User: The target is the DUF3718 domain-containing protein from Limnobaculum: MRAMKIFLMLGALSCSAGAMATSVEQSCLDYGKKMMKNNPDMVALLKQAKIDSSSVIIERFEGKVGKQPVSTEVTAKINSAQEKLGAIFCLVNNDSPLYFHYFSVEE

The starting nanobody, numbered sequentially along its chain, is: QVQLQESGGGLVQAGGSLRLSCAASGSISSNGLVGWYRQAPGKQRELVAVIVRSATIYADSVKGRFTISRDNAKNTVYLQMDSLRPEDTAVYYCNALYRGSDVDFYWGQGTQVTVSS

Backbone model:
């Protein structure tokens, strides 16, 4: 019976589990990895990428991708541990990215 | 340091046309991103049109009336605005991705567009 109280104290970790919802900019990057699945070099690059949180721009956009509505535009810079990698742009419907584009540093 | 300058705003009657320009002091890559945004009084800023490489994307409220285009030789992006309506009244801003050894986003200072009924 005392072990149950100890588990309840440790259960505060499960209740306070800081599993944060993925940010919209991270969702864009993850969507980009999925969209580039047929380009292994690009997927490897995007997997190394970290979003520069201070560079994130989130703006209203009421438009369409094909026939699907979008409500939000997202841009952000991305870096690896060693170098700048460029930037990402995406169009989002609520929390669902529908369009992704990557911009390299050297193009 | 890249600087952006919007021009071409002004007062125009409904149904009229204006052409906005976004000129960069440094080179904007032909593959770069340029967006036109607007903010009306008391409203949130919104993306109106974007050119990404050769692809163009428009907000529904302006589709068929506005045209974004790029002249890489002049480092300039244009927004041709036709069939203007009073609800198009806003400050218009350009935002450009400068591509070189250092990738940055730059905002212009804005240009006022006023459409009278």
């Amino acid at each position: 019976m005392r072990a149950m109280k100890i588990f309840l104290m440790l259960g505060a970790l499960s209740c306070s589990a800081g599993a944060m919802a993925t940010s919209v900019e991270q969702s864009c990057l993850d969507y980009g990895k999925k969209m580039m699945k047929n380009n292994p070099d690009m997927v490897a690059l995007l997997k190394q990428a970290k979003i520069d949180s201070s560079s994130v721009i989130i703006e209203r956009f009421e438009g369409k991708v094909g026939k699907q509505p979008v409500s939000t535009e997202v841009t952000a810079k991305i870096n690896s541990a060693q170098e700048k990698l460029g930037a990402i742009f995406c169009l989002v419907n609520n929390d669902s990215p529908l369009y992704f584009h990557y911009f390299s540093v050297e193009e | 340091q890249v600087q952006l300058q919007e021009s071409g705003g002004g007062l125009v009657q409904a149904g009229g046309s204006l052409r906005l320009s976004c000129a960069a002091s440094g080179s904007i890559s032909s593959n770069g991103l340029v967006g036109w945004y607007r903010q009306a009084p008391g409203k949130q800023r919104e993306l109106v049109a974007v050119i990404v490489r050769s692809a163009t994307i428009y907000a529904d409220s302006v589709k068929g009336r506005f045209t974004i285009s790029r002249d890489n030789a002049k480092n300039t992006v244009y927004l041709q605005m036709d069939s203007l309506r009073p609800e198009d009244t806003a400050v218009y801003y350009c935002n450009a991705l400068y591509r070189g050894s250092d990738v940055d986003f730059y905002w212009g200072q804005g240009t006022q567009v006023t459409v009278s009924s």

Expert: All structures and binding outcomes here are computed predictions, with no experiments behind them.

User: The first trial is V52L+A59D, both in CDR2. Is it a better binder than the starting template?

Expert: No, it is predicted to be much poorer. In the template, binder V52 rests against target F89, H101 and F103, and binder A59 against target F61. The variant has no reliable pose. Leucine may crowd the aromatic rings, or aspartate may put a charge beside a nonpolar one, but the pair hides which matters.

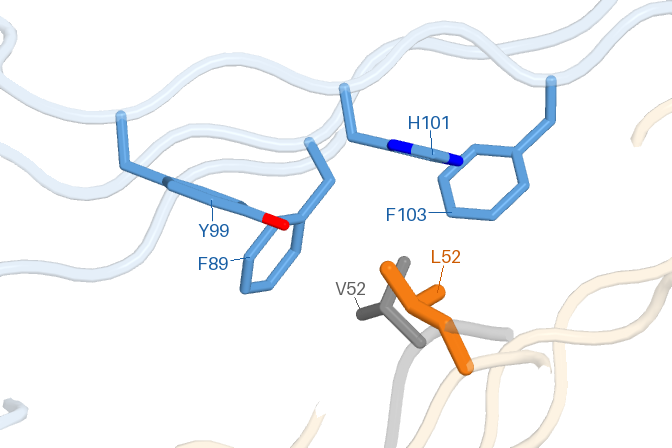
V52L overlaid on the earlier pose by target F89, Y99, H101 and F103, with the old side chain gray, the new one orange and the target blue. Throughout, dashed lines are the polar contacts of just the one model drawn; the text follows the consensus of the predictions, so the two can differ.

User: Is V50I, also in CDR2, predicted to be better?

Expert: No, predicted worse. Binder V50 packs against target F89, and with isoleucine the model cannot place the binder confidently. The edit adds just one carbon, which suggests there is little spare room beside that ring.

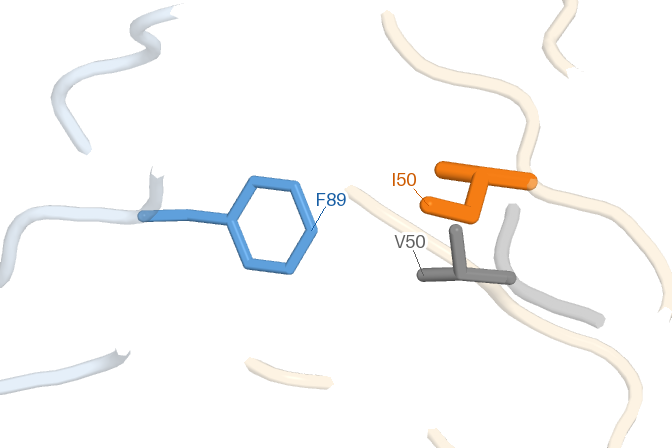
V50I beside target F89.

User: Would L33I, in CDR1, loosen the binder's grip?

Expert: Yes, the predicted grip loosens sharply. Binder L33 lies against target F89 and F103, while the variant finds no dependable pose. Isoleucine is equally large but branches closer to the backbone, so shape probably matters as much as hydrophobicity here.

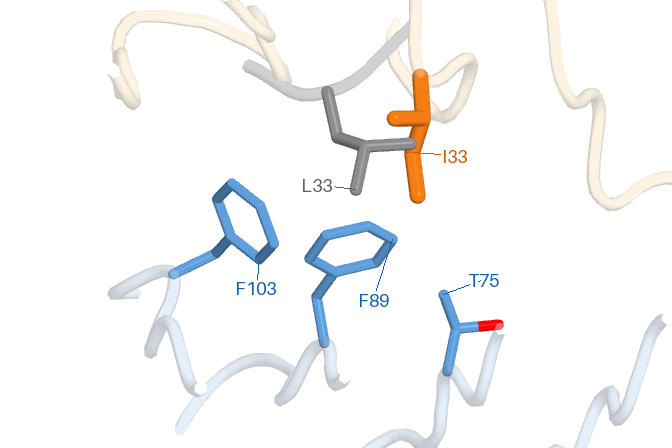
L33I with target T75, F89 and F103.

User: Is V50I+L97I expected to keep, gain or lose binding?

Expert: It is expected to lose binding. Binder V50 meets target F89, and binder L97, in CDR3, meets target F103. The variant's placement is uncertain. V50I is already unfavorable alone, so this says little about L97I.

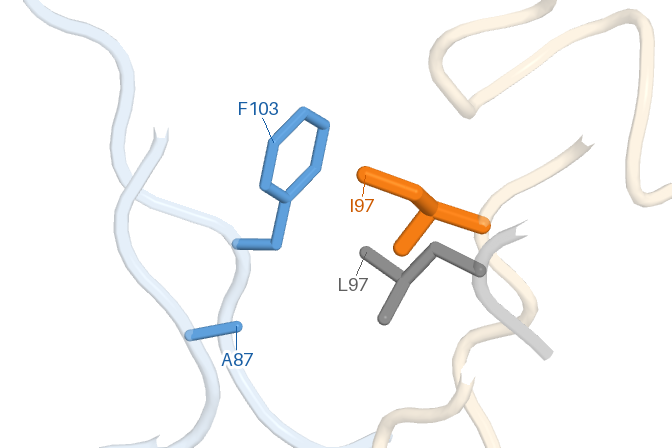
L97I near target A87 and F103.

User: Which direction does binding move with V52P+F105L?

Expert: Far downward, in the prediction. Binder V52 sits among target F89, H101 and F103, and binder F105, in CDR3, covers target T75 and A87. No trustworthy pose emerges. Proline could distort CDR2, and leucine offers less surface than phenylalanine, so either may be responsible.

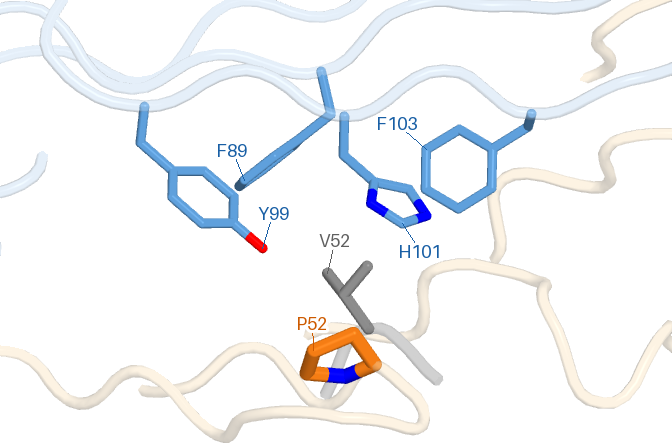
V52P superimposed on the earlier pose, with target F89, Y99, H101 and F103.

User: Does Y58W+A59L, in CDR2, make a better binder than the template?

Expert: No, a far poorer one is predicted. Binder Y58 only grazes target F61 and G63, while binder A59 packs against that same F61. Both side chains grow, and the pose becomes unreliable. Crowding is plausible, though neither edit is isolated.

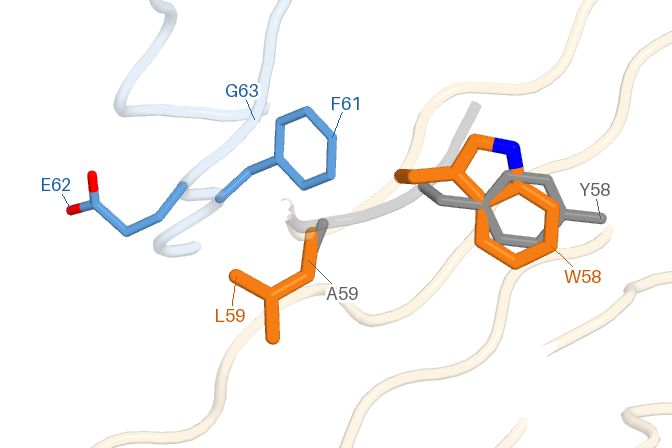
Y58W+A59L overlaid on the earlier pose, near target F61, E62 and G63.

User: Is S101R, in CDR3, predicted to be better?

Expert: Yes, predicted much better, and it becomes the template. Binder S101 brushes target V105, and the arginine brushes target K84, V105 and E106. Elsewhere, binder V52 now reaches target Y99, and binder R53 packs against target F103 and hydrogen-bonds to the backbone of target Y102. A positive charge near the acidic E106 may help, but no salt bridge appears, and such light contact does not fully explain the gain.

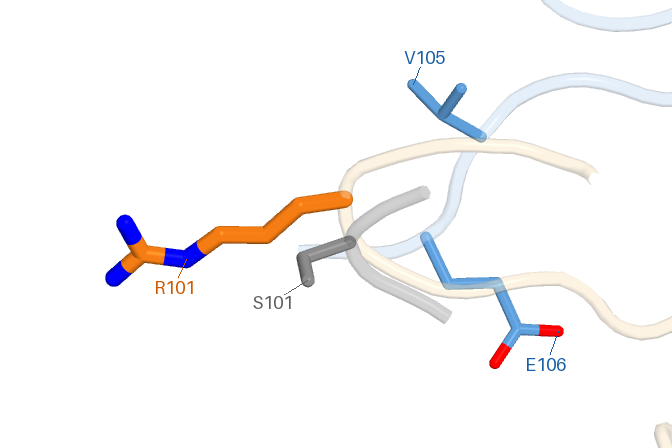
S101R beside target V105 and E106.

User: Would L33W+D102N, in CDR1 and CDR3, cost the binder grip?

Expert: Yes, its modelled grip is much looser. Binder W33 still contacts target F89 and F103. Binder N102 still touches target K84 but, being neutral, loses the aspartate's salt bridge to it. The contacts that binder V52 and R53 gained with S101R also vanish. The lost charge, the bulky tryptophan or both could be the cause.

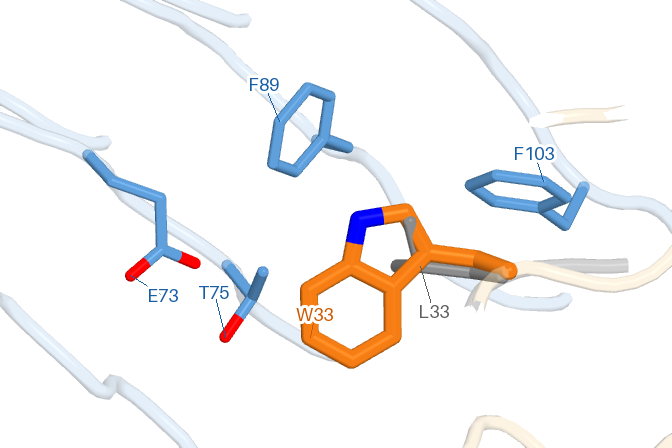
L33W among target E73, T75, F89 and F103.

User: Should G32I+Y58F keep, gain or lose binding?

Expert: It is predicted to lose a great deal. Binder G32, in CDR1, barely reaches target F103, and binder Y58 skims target F61 and G63. The variant cannot be placed with confidence, and those faint contacts do not explain why. Glycine may allow a loop shape that isoleucine cannot adopt, but the edits are not separated.

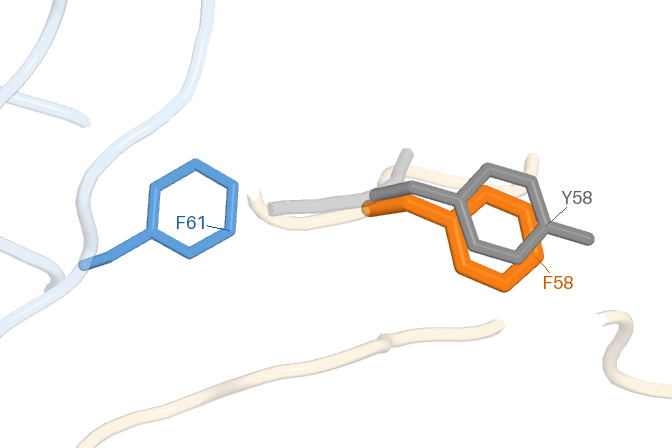
Y58F near target F61.

User: Which way does binding move with I57F, in CDR2?

Expert: Steeply downward, as modelled. Binder I57 packs against target F61, L91 and Y99. Phenylalanine keeps these and adds target V65, while binder F105 picks up target I57 and K77. However, binder E46 loses target R60, binder V52 loses target Y99, and binder R53 loses its backbone bond to target Y102. In this template, the ring seems to shift the wider fit.

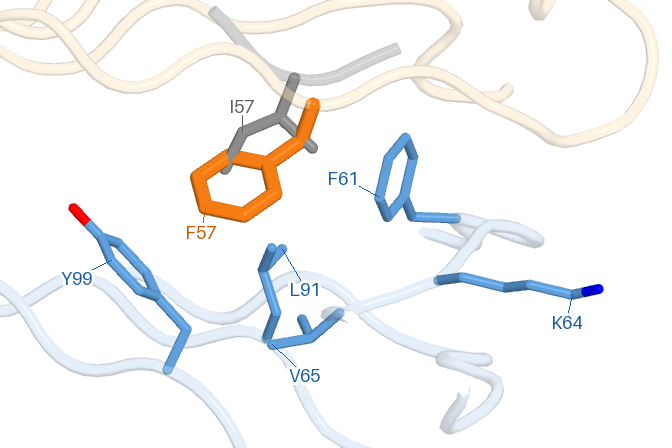
I57F with target F61, K64, V65, L91 and Y99.

User: Is L97I alone a better binder than the template?

Expert: No, it is computed to be much poorer. Binder L97 touches target A87 and F103 in this template, and isoleucine keeps only F103. Binder F105 gains target S55, I57 and A76, but the contacts that binder V52 and R53 gained with S101R disappear. Branching next to the backbone may disturb how CDR3 sits.

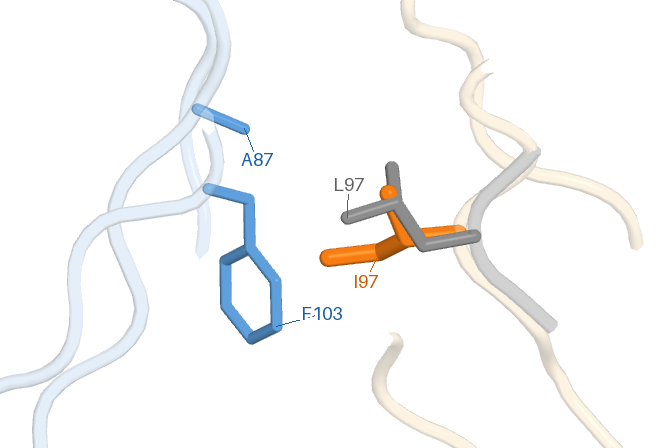
L97I beside target A87 and F103.

User: Is V52N+I57Y predicted to be better?

Expert: No, predicted far worse, with no convincing pose. Binder V52 contacts target F89, Y99, H101 and F103, and binder I57 contacts target F61, L91 and Y99. Both edits bring polar groups to a largely hydrophobic surface. Burying them may be costly, though the blame cannot be divided.

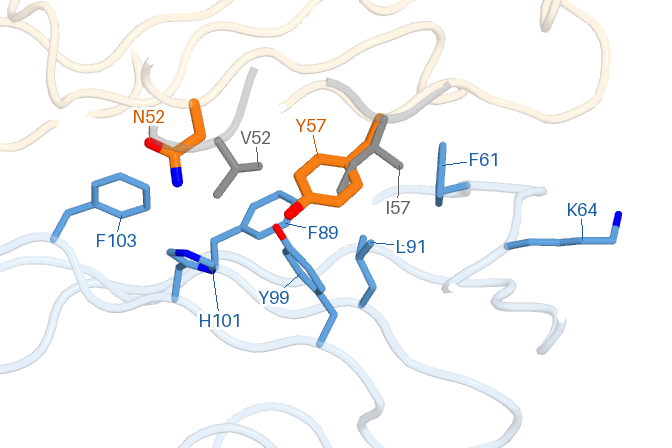
V52N+I57Y superimposed on the earlier pose, with target F61, K64, F89, L91, Y99, H101 and F103.

User: Would I28L+L97M loosen the grip?

Expert: No, the predicted grip tightens, and this becomes the template. Binder position 28, in CDR1, has no stable target contact before or after. Binder M97 keeps target F103 and gives up A87. Binder R53 gains a hydrogen bond to target H101, while binder V103 and F105 lose target K77 and T75 respectively. L97I also gives up A87, so that loss alone cannot decide the outcome. Flexible, unbranched methionine may fit more easily, but I28L could contribute too.

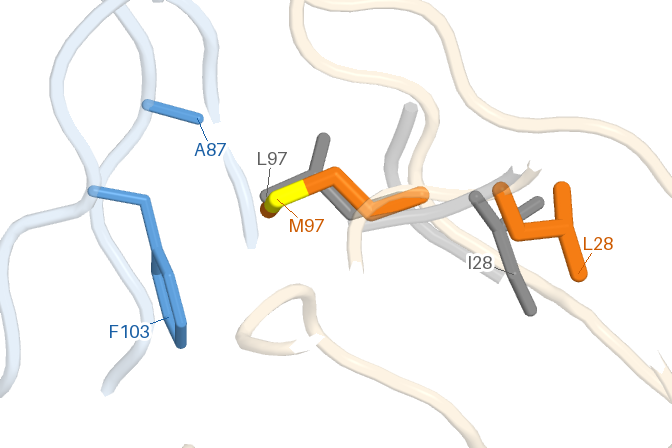
I28L+L97M, with target A87 and F103.

User: Is D104A, in CDR3, expected to keep, gain or lose binding?

Expert: A large loss is expected. Binder D104 only lightly touches target K77 in this template, and alanine makes no lasting contact. Binder V52 loses target Y99, and binder R53 loses its hydrogen bonds to target H101 and Y102. The faint contact alone does not explain this. The aspartate may attract the lysine or support the loop's shape.

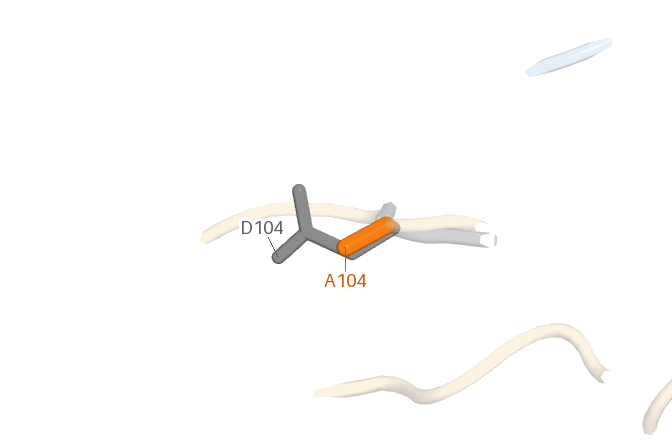
D104A with the old binder overlaid on the new pose and no target residue near enough to draw.

User: Which direction does binding take with R53D+I57F, both in CDR2?

Expert: Upward, by prediction, so both edits join the template. Binder D53 still packs against target H101 but gives up the arginine's hydrogen bonds and its contact with target F103, which binder R99 now touches. Evidently those bonds are not essential. Binder F57 contacts target F61, L91 and Y99, as isoleucine does. Since I57F alone fares badly on an earlier template, its effect seems to depend on context, perhaps R53D or I28L+L97M. The contacts do not settle which edit brings the gain.

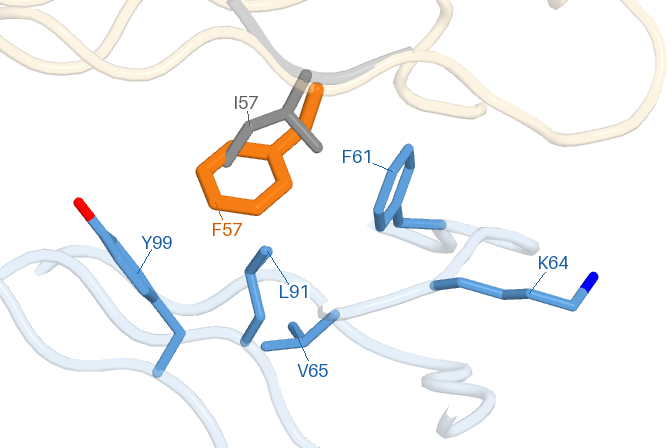
I57F among target F61, K64, V65, L91 and Y99.

User: Does N31D, in CDR1, make a better binder?

Expert: No, the two are predicted to be on par, and the template stays. Binder N31 grazes target F103 and E106, while aspartate grazes only F103. The position is probably too peripheral for the added charge to matter much.

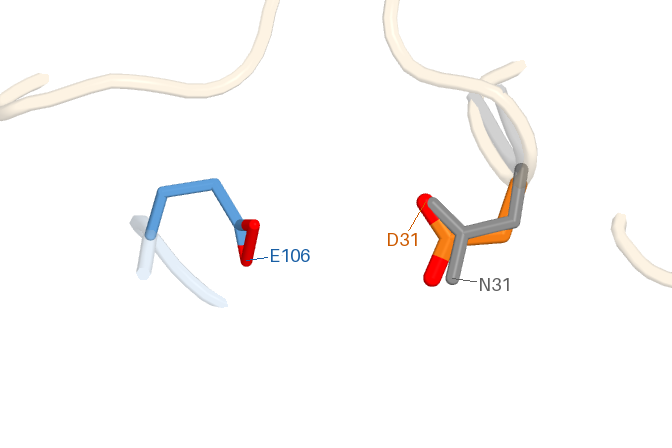
N31D near target E106.

User: Is Y58I+A59S predicted to be better?

Expert: No, predicted comparable, so it is not carried forward. Binder I58 skims target F61 and G63 as tyrosine does. Binder S59 keeps alanine's contact with target F61 and adds a hydrogen bond to the backbone of target E62, a residue that binder D60 now also packs against. Serine is probably small enough to fit, but the extra bond brings the pair no clear benefit.

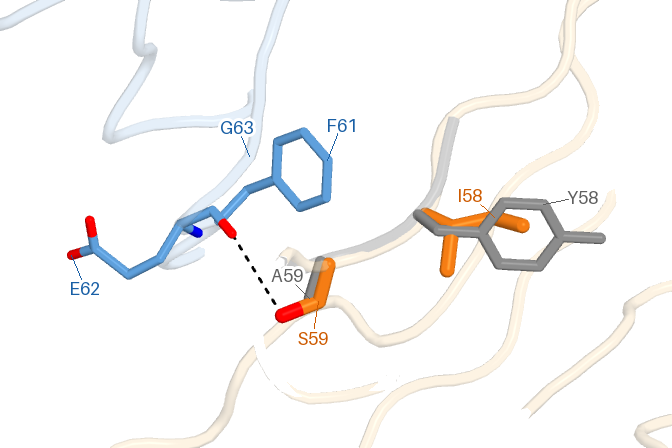
Y58I+A59S beside target F61, E62 and G63.

User: Which design is best overall?

Expert: The one carrying I28L+R53D+I57F+L97M+S101R. It is predicted to bind far better than the start, with a confidently modelled interface. Its sequence is: QVQLQESGGGLVQAGGSLRLSCAASGSLSSNGLVGWYRQAPGKQRELVAVIVDSATFYADSVKGRFTISRDNAKNTVYLQMDSLRPEDTAVYYCNAMYRGRDVDFYWGQGTQVTVSS

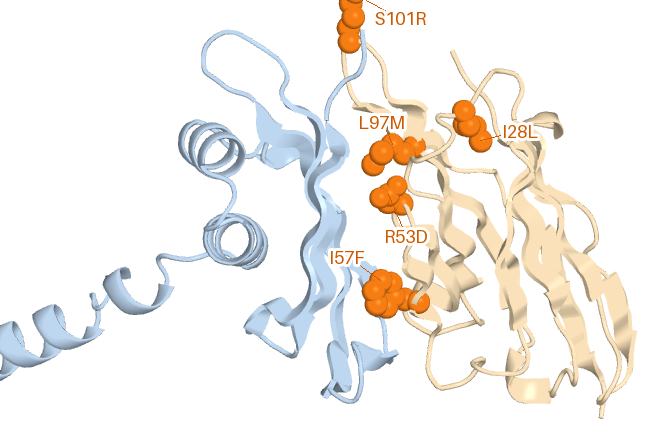
The whole final complex, with the target pale blue, the binder pale orange and the side chains that differ from the start as orange spheres.

User: What does this target want from a binder?

Expert: The predictions favor closely fitted hydrophobic side chains against its aromatic strands. Binder L33, V50, V52 and M97 together cover target F89 and F103, with V52 also reaching target Y99 and H101. Binder position 57 covers target F61, L91 and Y99, taking phenylalanine in the final context, where D53 is nearby. Binder position 59 appears to suit a small residue, alanine or serine.

Polar contacts surround that core. In the framework, binder R45 and D60 form salt bridges with target E59 and K64, binder Y37 hydrogen-bonds to target E73, and binder L47 and D60 pair backbones with target R60 and E62. These positions go unedited, so their importance is inferred. In CDR3, the predictions favor R101 and keeping D104. In the final model, binder R99 forms a salt bridge with target E106, the backbones of binder G100 and R101 bond to that same residue, and binder D102 pairs with target K77 and K84.

The predictions argue against isoleucine at binder positions 33, 50 and 97, and against removing the acid at 104. Less certainly, since these edits come only in pairs, they disfavor replacing binder V52, neutralizing binder D102, or putting bulk or charge at binder position 59. Extra contacts alone do not assure better predicted binding.